Interviewer: Which surface of the target does the binder cover?

Designer: The target is a thioesterase domain-containing protein from Pseudomonadota, possibly just one domain of it. The binder covers an exposed strand edge, the helices beside it and nearby loops. Structures and effects on binding here are model predictions, presumably reasonable guesses, and none is measured.

Interviewer: The target sequence is: MKADERHLNPLGGVHGGFAATVLDSVTGCAVHSMLEAGVGYGTIDLNIKMCRPIPQNVELLATGNVINLSKNLGISEGKIVDENGKIYAYASATCMIIRK

The starting minibinder is: SNTFPFRMIVMPYEFTAEEWAEIRRIFHEVFRENGGEPSDEVMKEWLRRALEKFGKAPFRLVKDGKIIFPPDQ

Backbone model:
Amino acid sequence: MKADERHLNPLGGVHGGFAATVLDSVTGCAVHSMLEAGVGYGTIDLNIKMCRPIPQNVELLATGNVINLSKNLGISEGKIVDENGKIYAYASATCMIIRK
Amino acid sequence: SNTFPFRMIVMPYEFTAEEWAEIRRIFHEVFRENGGEPSDEVMKEWLRRALEKFGKAPFRLVKDGKIIFPPDQ
Repeated sequence: MKADERHLNPLGGVHGGFAATVLDSVTGCAVHSMLEAGVGYGTIDLNIKMCRPIPQNVELLATGNVINLSKNLGISEGKIVDENGKIYAYASATCMIIRK
Repeated sequence: SNTFPFRMIVMPYEFTAEEWAEIRRIFHEVFRENGGEPSDEVMKEWLRRALEKFGKAPFRLVKDGKIIFPPDQ
């Protein structure tokens, strides 16, 4: 397989870690905002698509929204966009809902 | 609701994979400590702890066209 080192390009390095961190935050927050006090969650899967290089010195907006919420699972998505709506990164998340 | 938007400006700092994992862990710690309610205060505290631990924060937080973290911007 010849693609392994090339798939570790700069787009996937520094920007990948940034995108994962931000998208984890907004997808988890979206799910939790739909839950009652005292109900927790844990993200069990976060799938990220790096759409464009993340620019410096540009105001970006990170958003998350719930796609589906059931008794034990929350499905959410998140994105990082600029003021024109251009998408730089996208994620889907599966969250386990923890009830006591 | 079903969204919590926030605005940011990316800083040119490099973090290792382990450092990013710790930044994510700090977020979950701050978020849980605040009752799981997202807010500007949660985001600021997250970034403050990252700054304290690593000497640098991954991004500046922006609201209404103003930098609200770090506070001296």

How do they fit together?

Designer: The binder's first strand pairs with the target strand around Leu60 to Gly64, while its first helix lies against the target's helical face, around Thr21 to Cys29. Each trial mutates the binder and is compared with the best design so far, initially this one.

Interviewer: What does p.Asn2Arg+p.Phe4Tyr do?

Designer: Predicted affinity holds steady, so the starting design stays. In the opening loop, Arg2 gives up asparagine's packing and backbone hydrogen bond with target Val66. On the first strand, Tyr4 only grazes target Val26, much as phenylalanine does. The lost Val66 contact seems dispensable here.

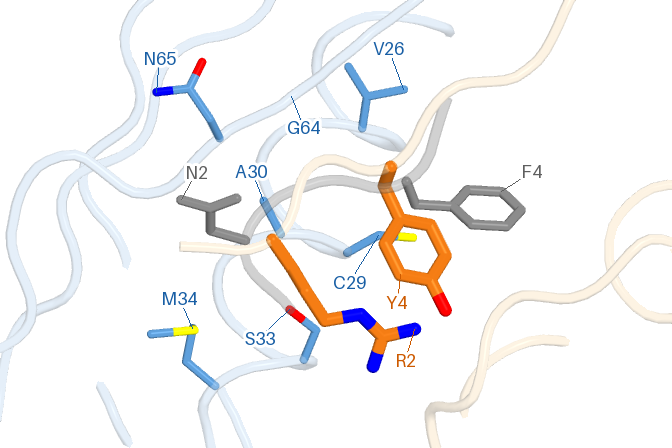
Binder p.Asn2Arg+p.Phe4Tyr near target Val26 and Met34, with old side chains gray, new ones orange and target residues blue. Only one of the repeated predictions is pictured each time, with dashes for its possible hydrogen bonds; some don't hold up in repeat predictions, and the text doesn't count them.

Interviewer: And p.Tyr13Trp+p.Phe27Glu?

Designer: The modelled interface deteriorates sharply. Phe27, in the first helix, rests on target Ser25 and Cys29. Glutamate hydrogen-bonds to Ser25 but leaves Cys29 and brings negative charge close to target Asp24, a plausible source of repulsion. Loop position 13 goes from brushing target Val14 to no steady contact.

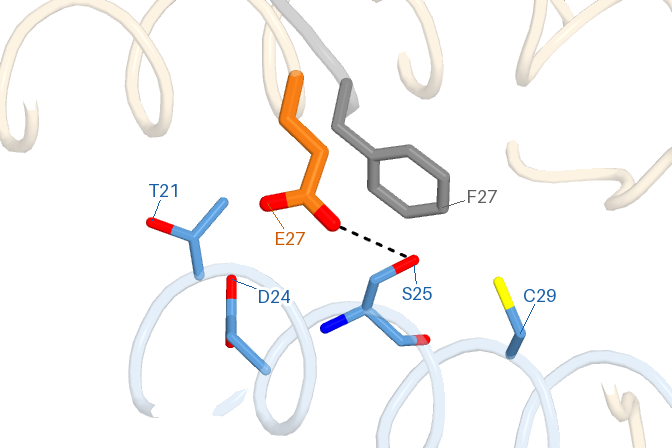
Binder p.Phe27Glu beside target Asp24, Ser25 and Cys29.

Interviewer: How does p.Val10Gln+p.His28Arg fare?

Designer: Predicted binding is essentially unchanged, and neither is kept. Loop residue Val10 touches target Phe18 and Ile54; glutamine retains Phe18 and hydrogen-bonds to the backbone of target Ile54 and Pro55. In the helix, Arg28 replaces a hydrogen bond to target Asp24 with salt bridges to Asp4 and Asp24. These polar contacts may merely repay the cost of displacing water.

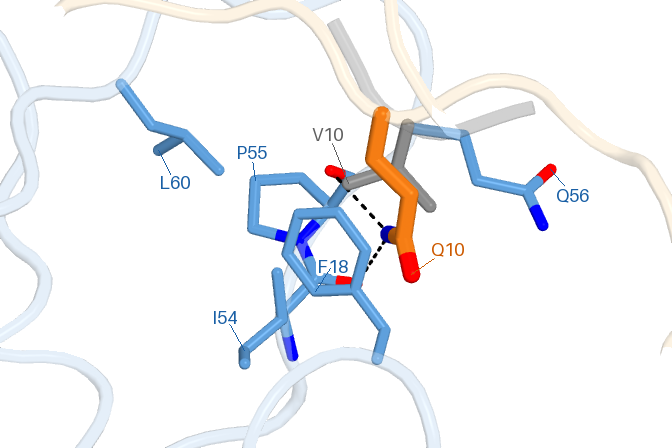
Binder p.Val10Gln near target Phe18, Ile54 and Pro55.

Interviewer: What about p.Phe6Trp+p.Arg24His?

Designer: Predicted affinity falls steeply. Strand residue Phe6 sits on target Val22, Val26 and Ala62, with a backbone hydrogen bond to Ala62. Tryptophan loses that hold, perhaps because it is too bulky. In the helix, histidine trades arginine's hydrogen bond to target Thr21 for one to Asp24, and could share the blame.

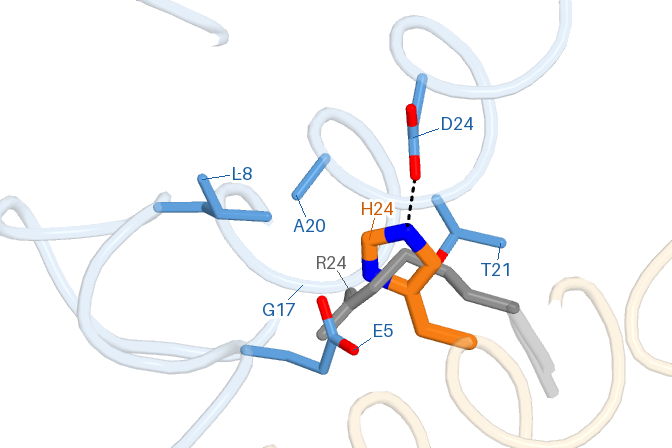
Binder p.Arg24His near target Ala20, Thr21 and Asp24.

Interviewer: What follows from p.Glu14Leu+p.Trp20Glu?

Designer: The pair is predicted to diminish binding. Loop position 14 touches target Val14 either way. In the first helix, however, Trp20 spans target Gly17, Phe18 and Thr21, and glutamate reaches only Gly17. A small charged group is probably poor cover for that largely nonpolar patch.

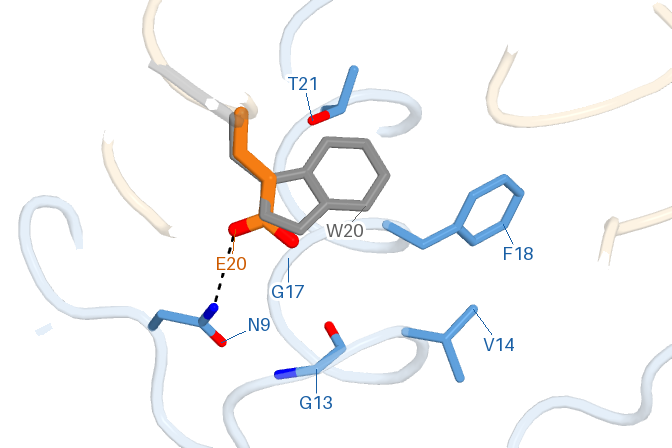
Binder p.Trp20Glu over target Gly17, Phe18 and Thr21.

Interviewer: And p.Met8Gln+p.Pro12Ser?

Designer: The modelled interface deteriorates severely, with no reliable placement of the binder. Strand residue Met8 nestles among target Phe18, Val22, Leu60 and Ala62, where a polar amide is likely unwelcome. Pro12 only skims target Gln56, but replacing it could loosen its loop. The new contacts are unknown.

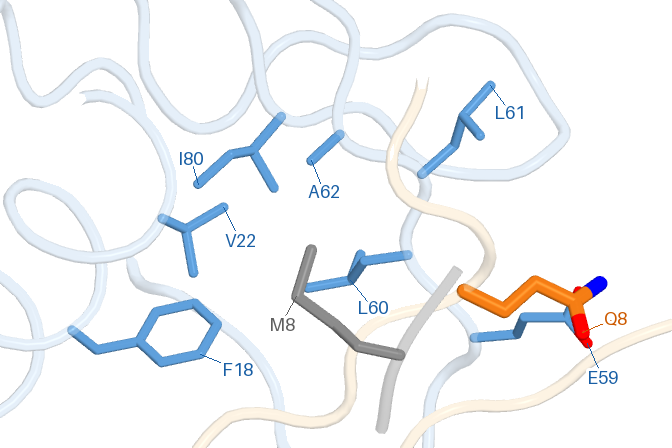
Binder p.Met8Gln, laid onto the earlier design's pose, among target Phe18, Val22 and Leu60.

Interviewer: What happens with p.Ser1Val+p.Arg24Tyr?

Designer: Predicted affinity drops heavily, and the binder's position is again uncertain. Terminal Ser1 has a backbone hydrogen bond to target Ser33, which valine could in principle keep. That casts suspicion on tyrosine, whose rigid ring may fit against target Thr21 and Asp24 less well than flexible, positive arginine.

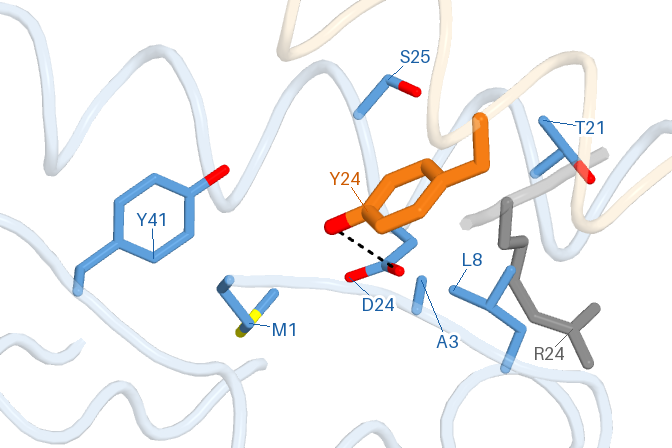
Binder p.Arg24Tyr near target Thr21, Asp24 and Ser25.

Interviewer: How about p.Pro5Asp+p.Phe31Ile?

Designer: The modelled interface improves, making this the best design so far. On the first strand, Pro5 scarcely meets target Leu61 and Thr63, whereas aspartate settles against both. Removing proline may also favor a regular strand. In the helix, Ile31 surrenders phenylalanine's packing on target Cys29, His32 and Tyr41. The strand change is the easier explanation, but both are carried forward and neither is isolated.

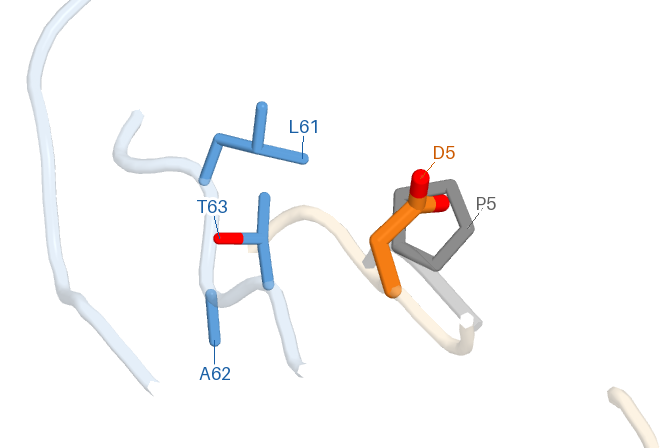
Binder p.Pro5Asp beside target Leu61, Ala62 and Thr63.

Interviewer: What does p.Ile31Leu+p.Pro38Asn do?

Designer: Predicted affinity stays level, so neither is adopted. Leu31 meets target Cys29 more fully than isoleucine, and loop position 38 touches Cys29 with either residue. Meanwhile, binder Gly35 loses backbone hydrogen bonds to target His32 and Gly38. Gains and losses may cancel.

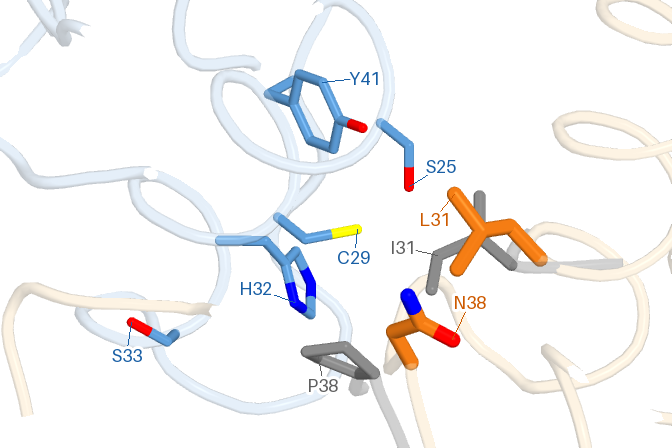
Binder p.Ile31Leu+p.Pro38Asn near target Cys29 and His32.

Interviewer: And p.Asn2Ala+p.Met8Leu?

Designer: The modelled interface is comparable, and the best design so far stands. Ala2 sheds packing on target Met34 and Val66 but keeps the backbone bond. Leu8 retains target Phe18 and Leu60 while losing Val22 and Ile80. Given the glutamine result, hydrophobic character may matter more here than methionine's exact shape.

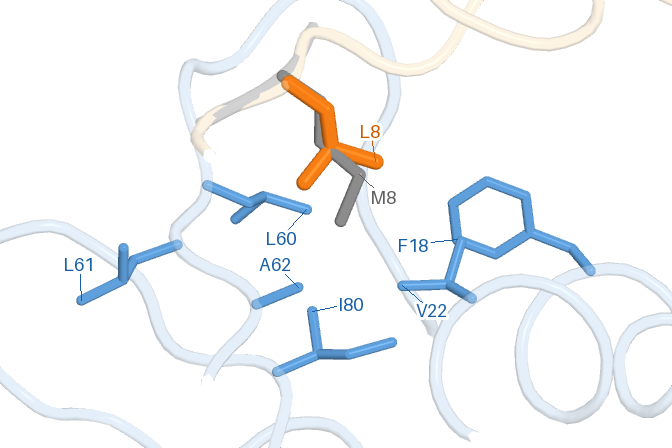
Binder p.Met8Leu among target Phe18, Val22, Leu60 and Ile80.

Interviewer: What comes of p.Asn2Thr+p.Ile9Val?

Designer: No real change in binding is predicted, and neither is retained. Thr2 stops packing on target Val66 but preserves the backbone bond and the Met34 contact. On the strand, Val9 touches target Asn57, Val58 and Glu59 just as isoleucine does, suggesting that the extra methyl group adds little.

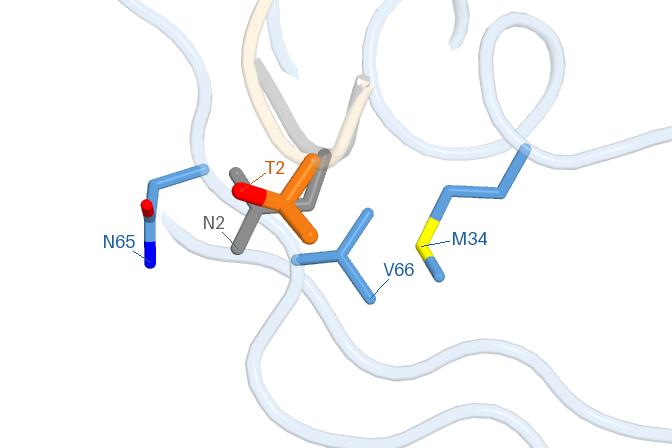
Binder p.Asn2Thr beside target Met34, Asn65 and Val66.

Interviewer: How does p.Pro58Asp+p.Phe59Tyr turn out?

Designer: It is predicted to diminish binding greatly. Loop residue Phe59 lies on target Phe18 and Val22, and tyrosine loses Val22, possibly because its hydroxyl suits that greasy site poorly. Position 58 only grazes target Phe18 either way, though removing proline could disturb the loop.

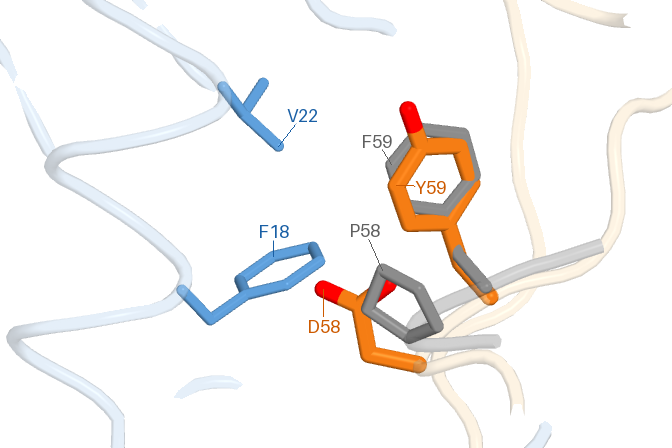
Binder p.Pro58Asp+p.Phe59Tyr near target Phe18 and Val22.

Interviewer: What about p.Phe6Leu+p.Met11Gly?

Designer: Predicted affinity rises, and both mutations enter the best design so far. Leu6 keeps target Val26 and the backbone bond to Ala62, letting go of Val22. Nearby, binder Asp5 gains a hydrogen bond to target Thr63, and Met8 gains packing on target Leu61 and Ala62. A smaller side chain may let the strands settle together. Position 11 hardly touches the target before or after, but glycine could help by relaxing its loop.

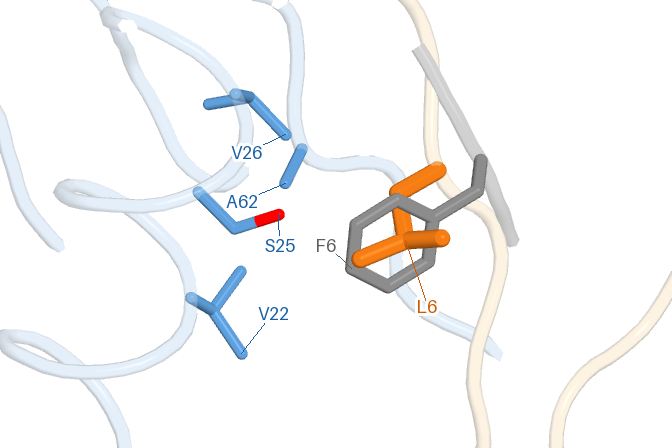
Binder p.Phe6Leu near target Val22, Val26 and Ala62.

Interviewer: And p.Asp5Pro+p.Leu6Phe, restoring the starting residues there?

Designer: The modelled interface deteriorates. Pro5 loses the packing on target Leu61 and the hydrogen bond to Thr63, while Phe6 regains target Val22. Since binder Ile31 and Gly11 remain, Asp5 and Leu6 matter as a pair, although their separate shares are unknown.

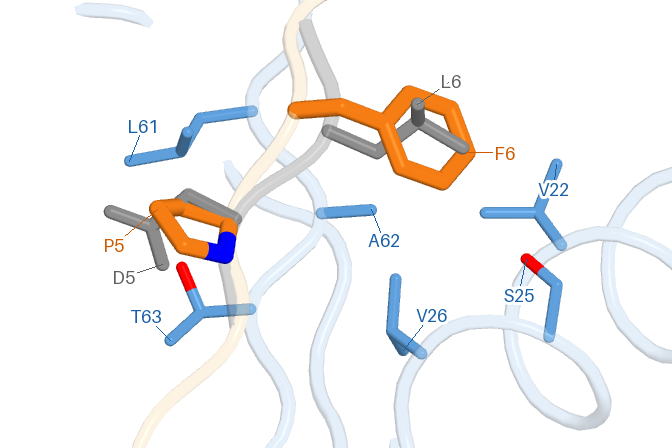
Binder p.Asp5Pro+p.Leu6Phe near target Val22, Val26, Leu61 and Thr63.

Interviewer: What does p.Asp5Phe+p.Trp20Ser give?

Designer: Predicted affinity falls. Phe5 lies against target Leu61 and Thr63 but cannot supply aspartate's hydrogen bond. Ser20, like glutamate earlier, keeps only target Gly17, leaving Phe18 and Thr21. Either loss could matter, and the result fits a need for a broad side chain at binder position 20.

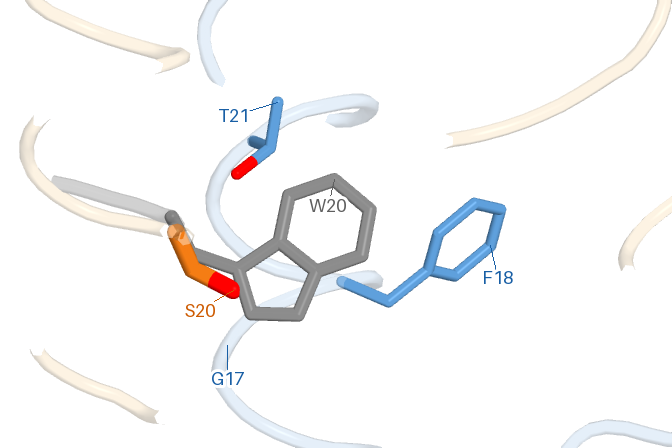
Binder p.Trp20Ser over target Gly17, Phe18 and Thr21.

Interviewer: How about p.Asp5Arg+p.Trp46Ile?

Designer: This is predicted to diminish binding. Arg5 touches target Leu61 and Thr63 without the hydrogen bond. In the second helix, Trp46 reaches target Thr21 and Ser25, whereas isoleucine makes no lasting contact, probably being too short. Binder Leu6 and Phe27 also lose packing, so the effects seem to spread.

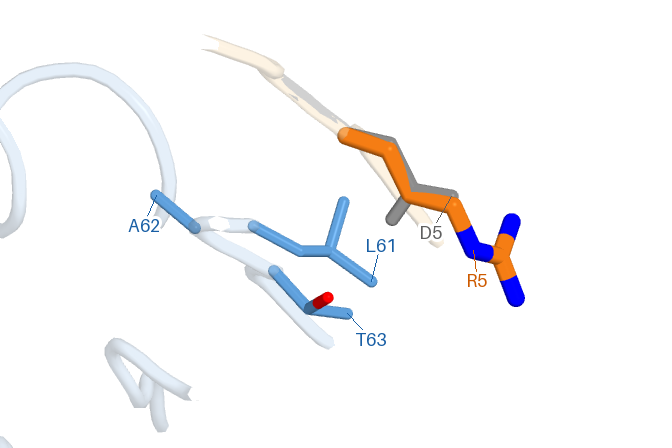
Binder p.Asp5Arg beside target Leu61, Ala62 and Thr63.

Interviewer: And p.Phe4Met+p.Phe27Leu?

Designer: The modelled interface deteriorates markedly. By now Phe4 rests on target Val26, Cys29 and Ala30, with a backbone bond to Gly64, and methionine preserves all of that. Leu27 keeps target Ser25 but loses Cys29, as glutamate did, which suggests that the aromatic ring's reach matters. Binder Asp5 also loses its hydrogen bond to target Thr63.

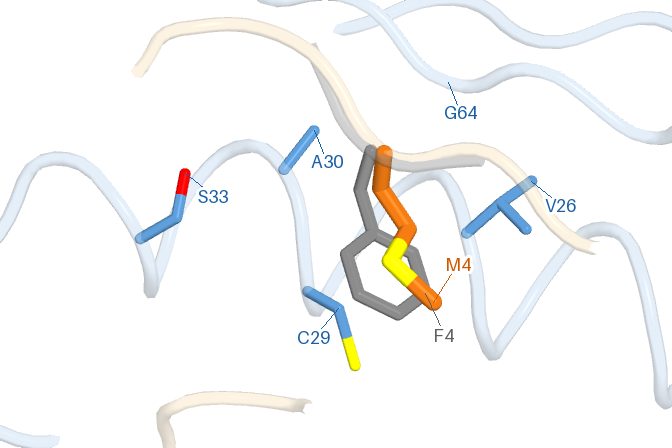
Binder p.Phe4Met near target Val26, Cys29, Ala30 and Gly64.

Interviewer: What happens with p.Pro38Asn+p.Phe59Val?

Designer: Predicted affinity falls a long way. Asn38 keeps proline's contact with target Cys29 and adds hydrogen bonds to Cys29 and His32. Val59 retains target Phe18 but loses Val22, as tyrosine did. Because Asn38 appeared in an earlier neutral trial, the change at position 59 is the likelier cause.

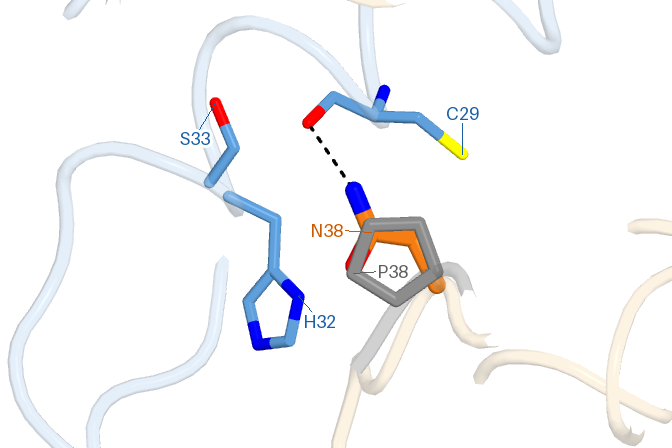
Binder p.Pro38Asn near target Cys29, His32 and Ser33.

Interviewer: What about p.Gly35Ser+p.Met43Asn?

Designer: The modelled interface deteriorates. In the loop after the first helix, Ser35 exchanges glycine's backbone hydrogen bond to target His32 for one to target Gly38. Position 43, in the second helix, barely reaches the target with either residue. The contacts don't clearly explain the decline.

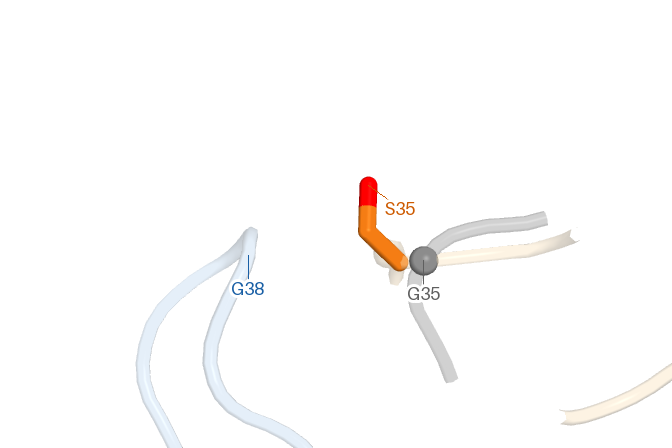
Binder p.Gly35Ser beside target Gly38.

Interviewer: Which design comes out best overall?

Designer: The one carrying p.Pro5Asp+p.Phe6Leu+p.Met11Gly+p.Phe31Ile. Its predicted binding is far better than the start's, and its interface is modelled with confidence.

Its sequence is: SNTFDLRMIVGPYEFTAEEWAEIRRIFHEVIRENGGEPSDEVMKEWLRRALEKFGKAPFRLVKDGKIIFPPDQ

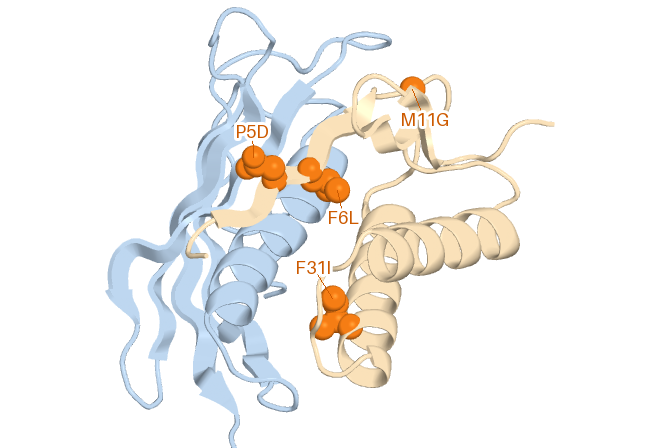
The whole final complex, with the target pale blue, the binder pale orange and side chains that differ from the start as orange spheres.

Interviewer: So what does this target want from a binder?

Designer: The predictions favor a strand paired along target Leu60 to Gly64. On that binder strand, they favor Asp5, which hydrogen-bonds to target Thr63, together with a medium-sized hydrophobic Leu6 against target Val26. Position 8 suits methionine or leucine, facing target Phe18.

Over the target's helices, they favor the binder's aromatic side chains: Trp20 on Phe18 and Thr21, Phe27 on Ser25 and Cys29, Trp46 on Thr21 and Ser25, and Phe59 on Phe18 and Val22. Binder Arg24, beside target Thr21 and Asp24, also looks worth keeping, while positions 2 and 9 appear tolerant.

The predictions argue against shrinking those aromatic residues or making them polar, and against proline at binder position 5, tryptophan at 6, glutamine at 8 or an acid near target Asp24. Extra polar contacts alone bring no assured gain. Since the mutations come in pairs, each preference for a single position remains an inference.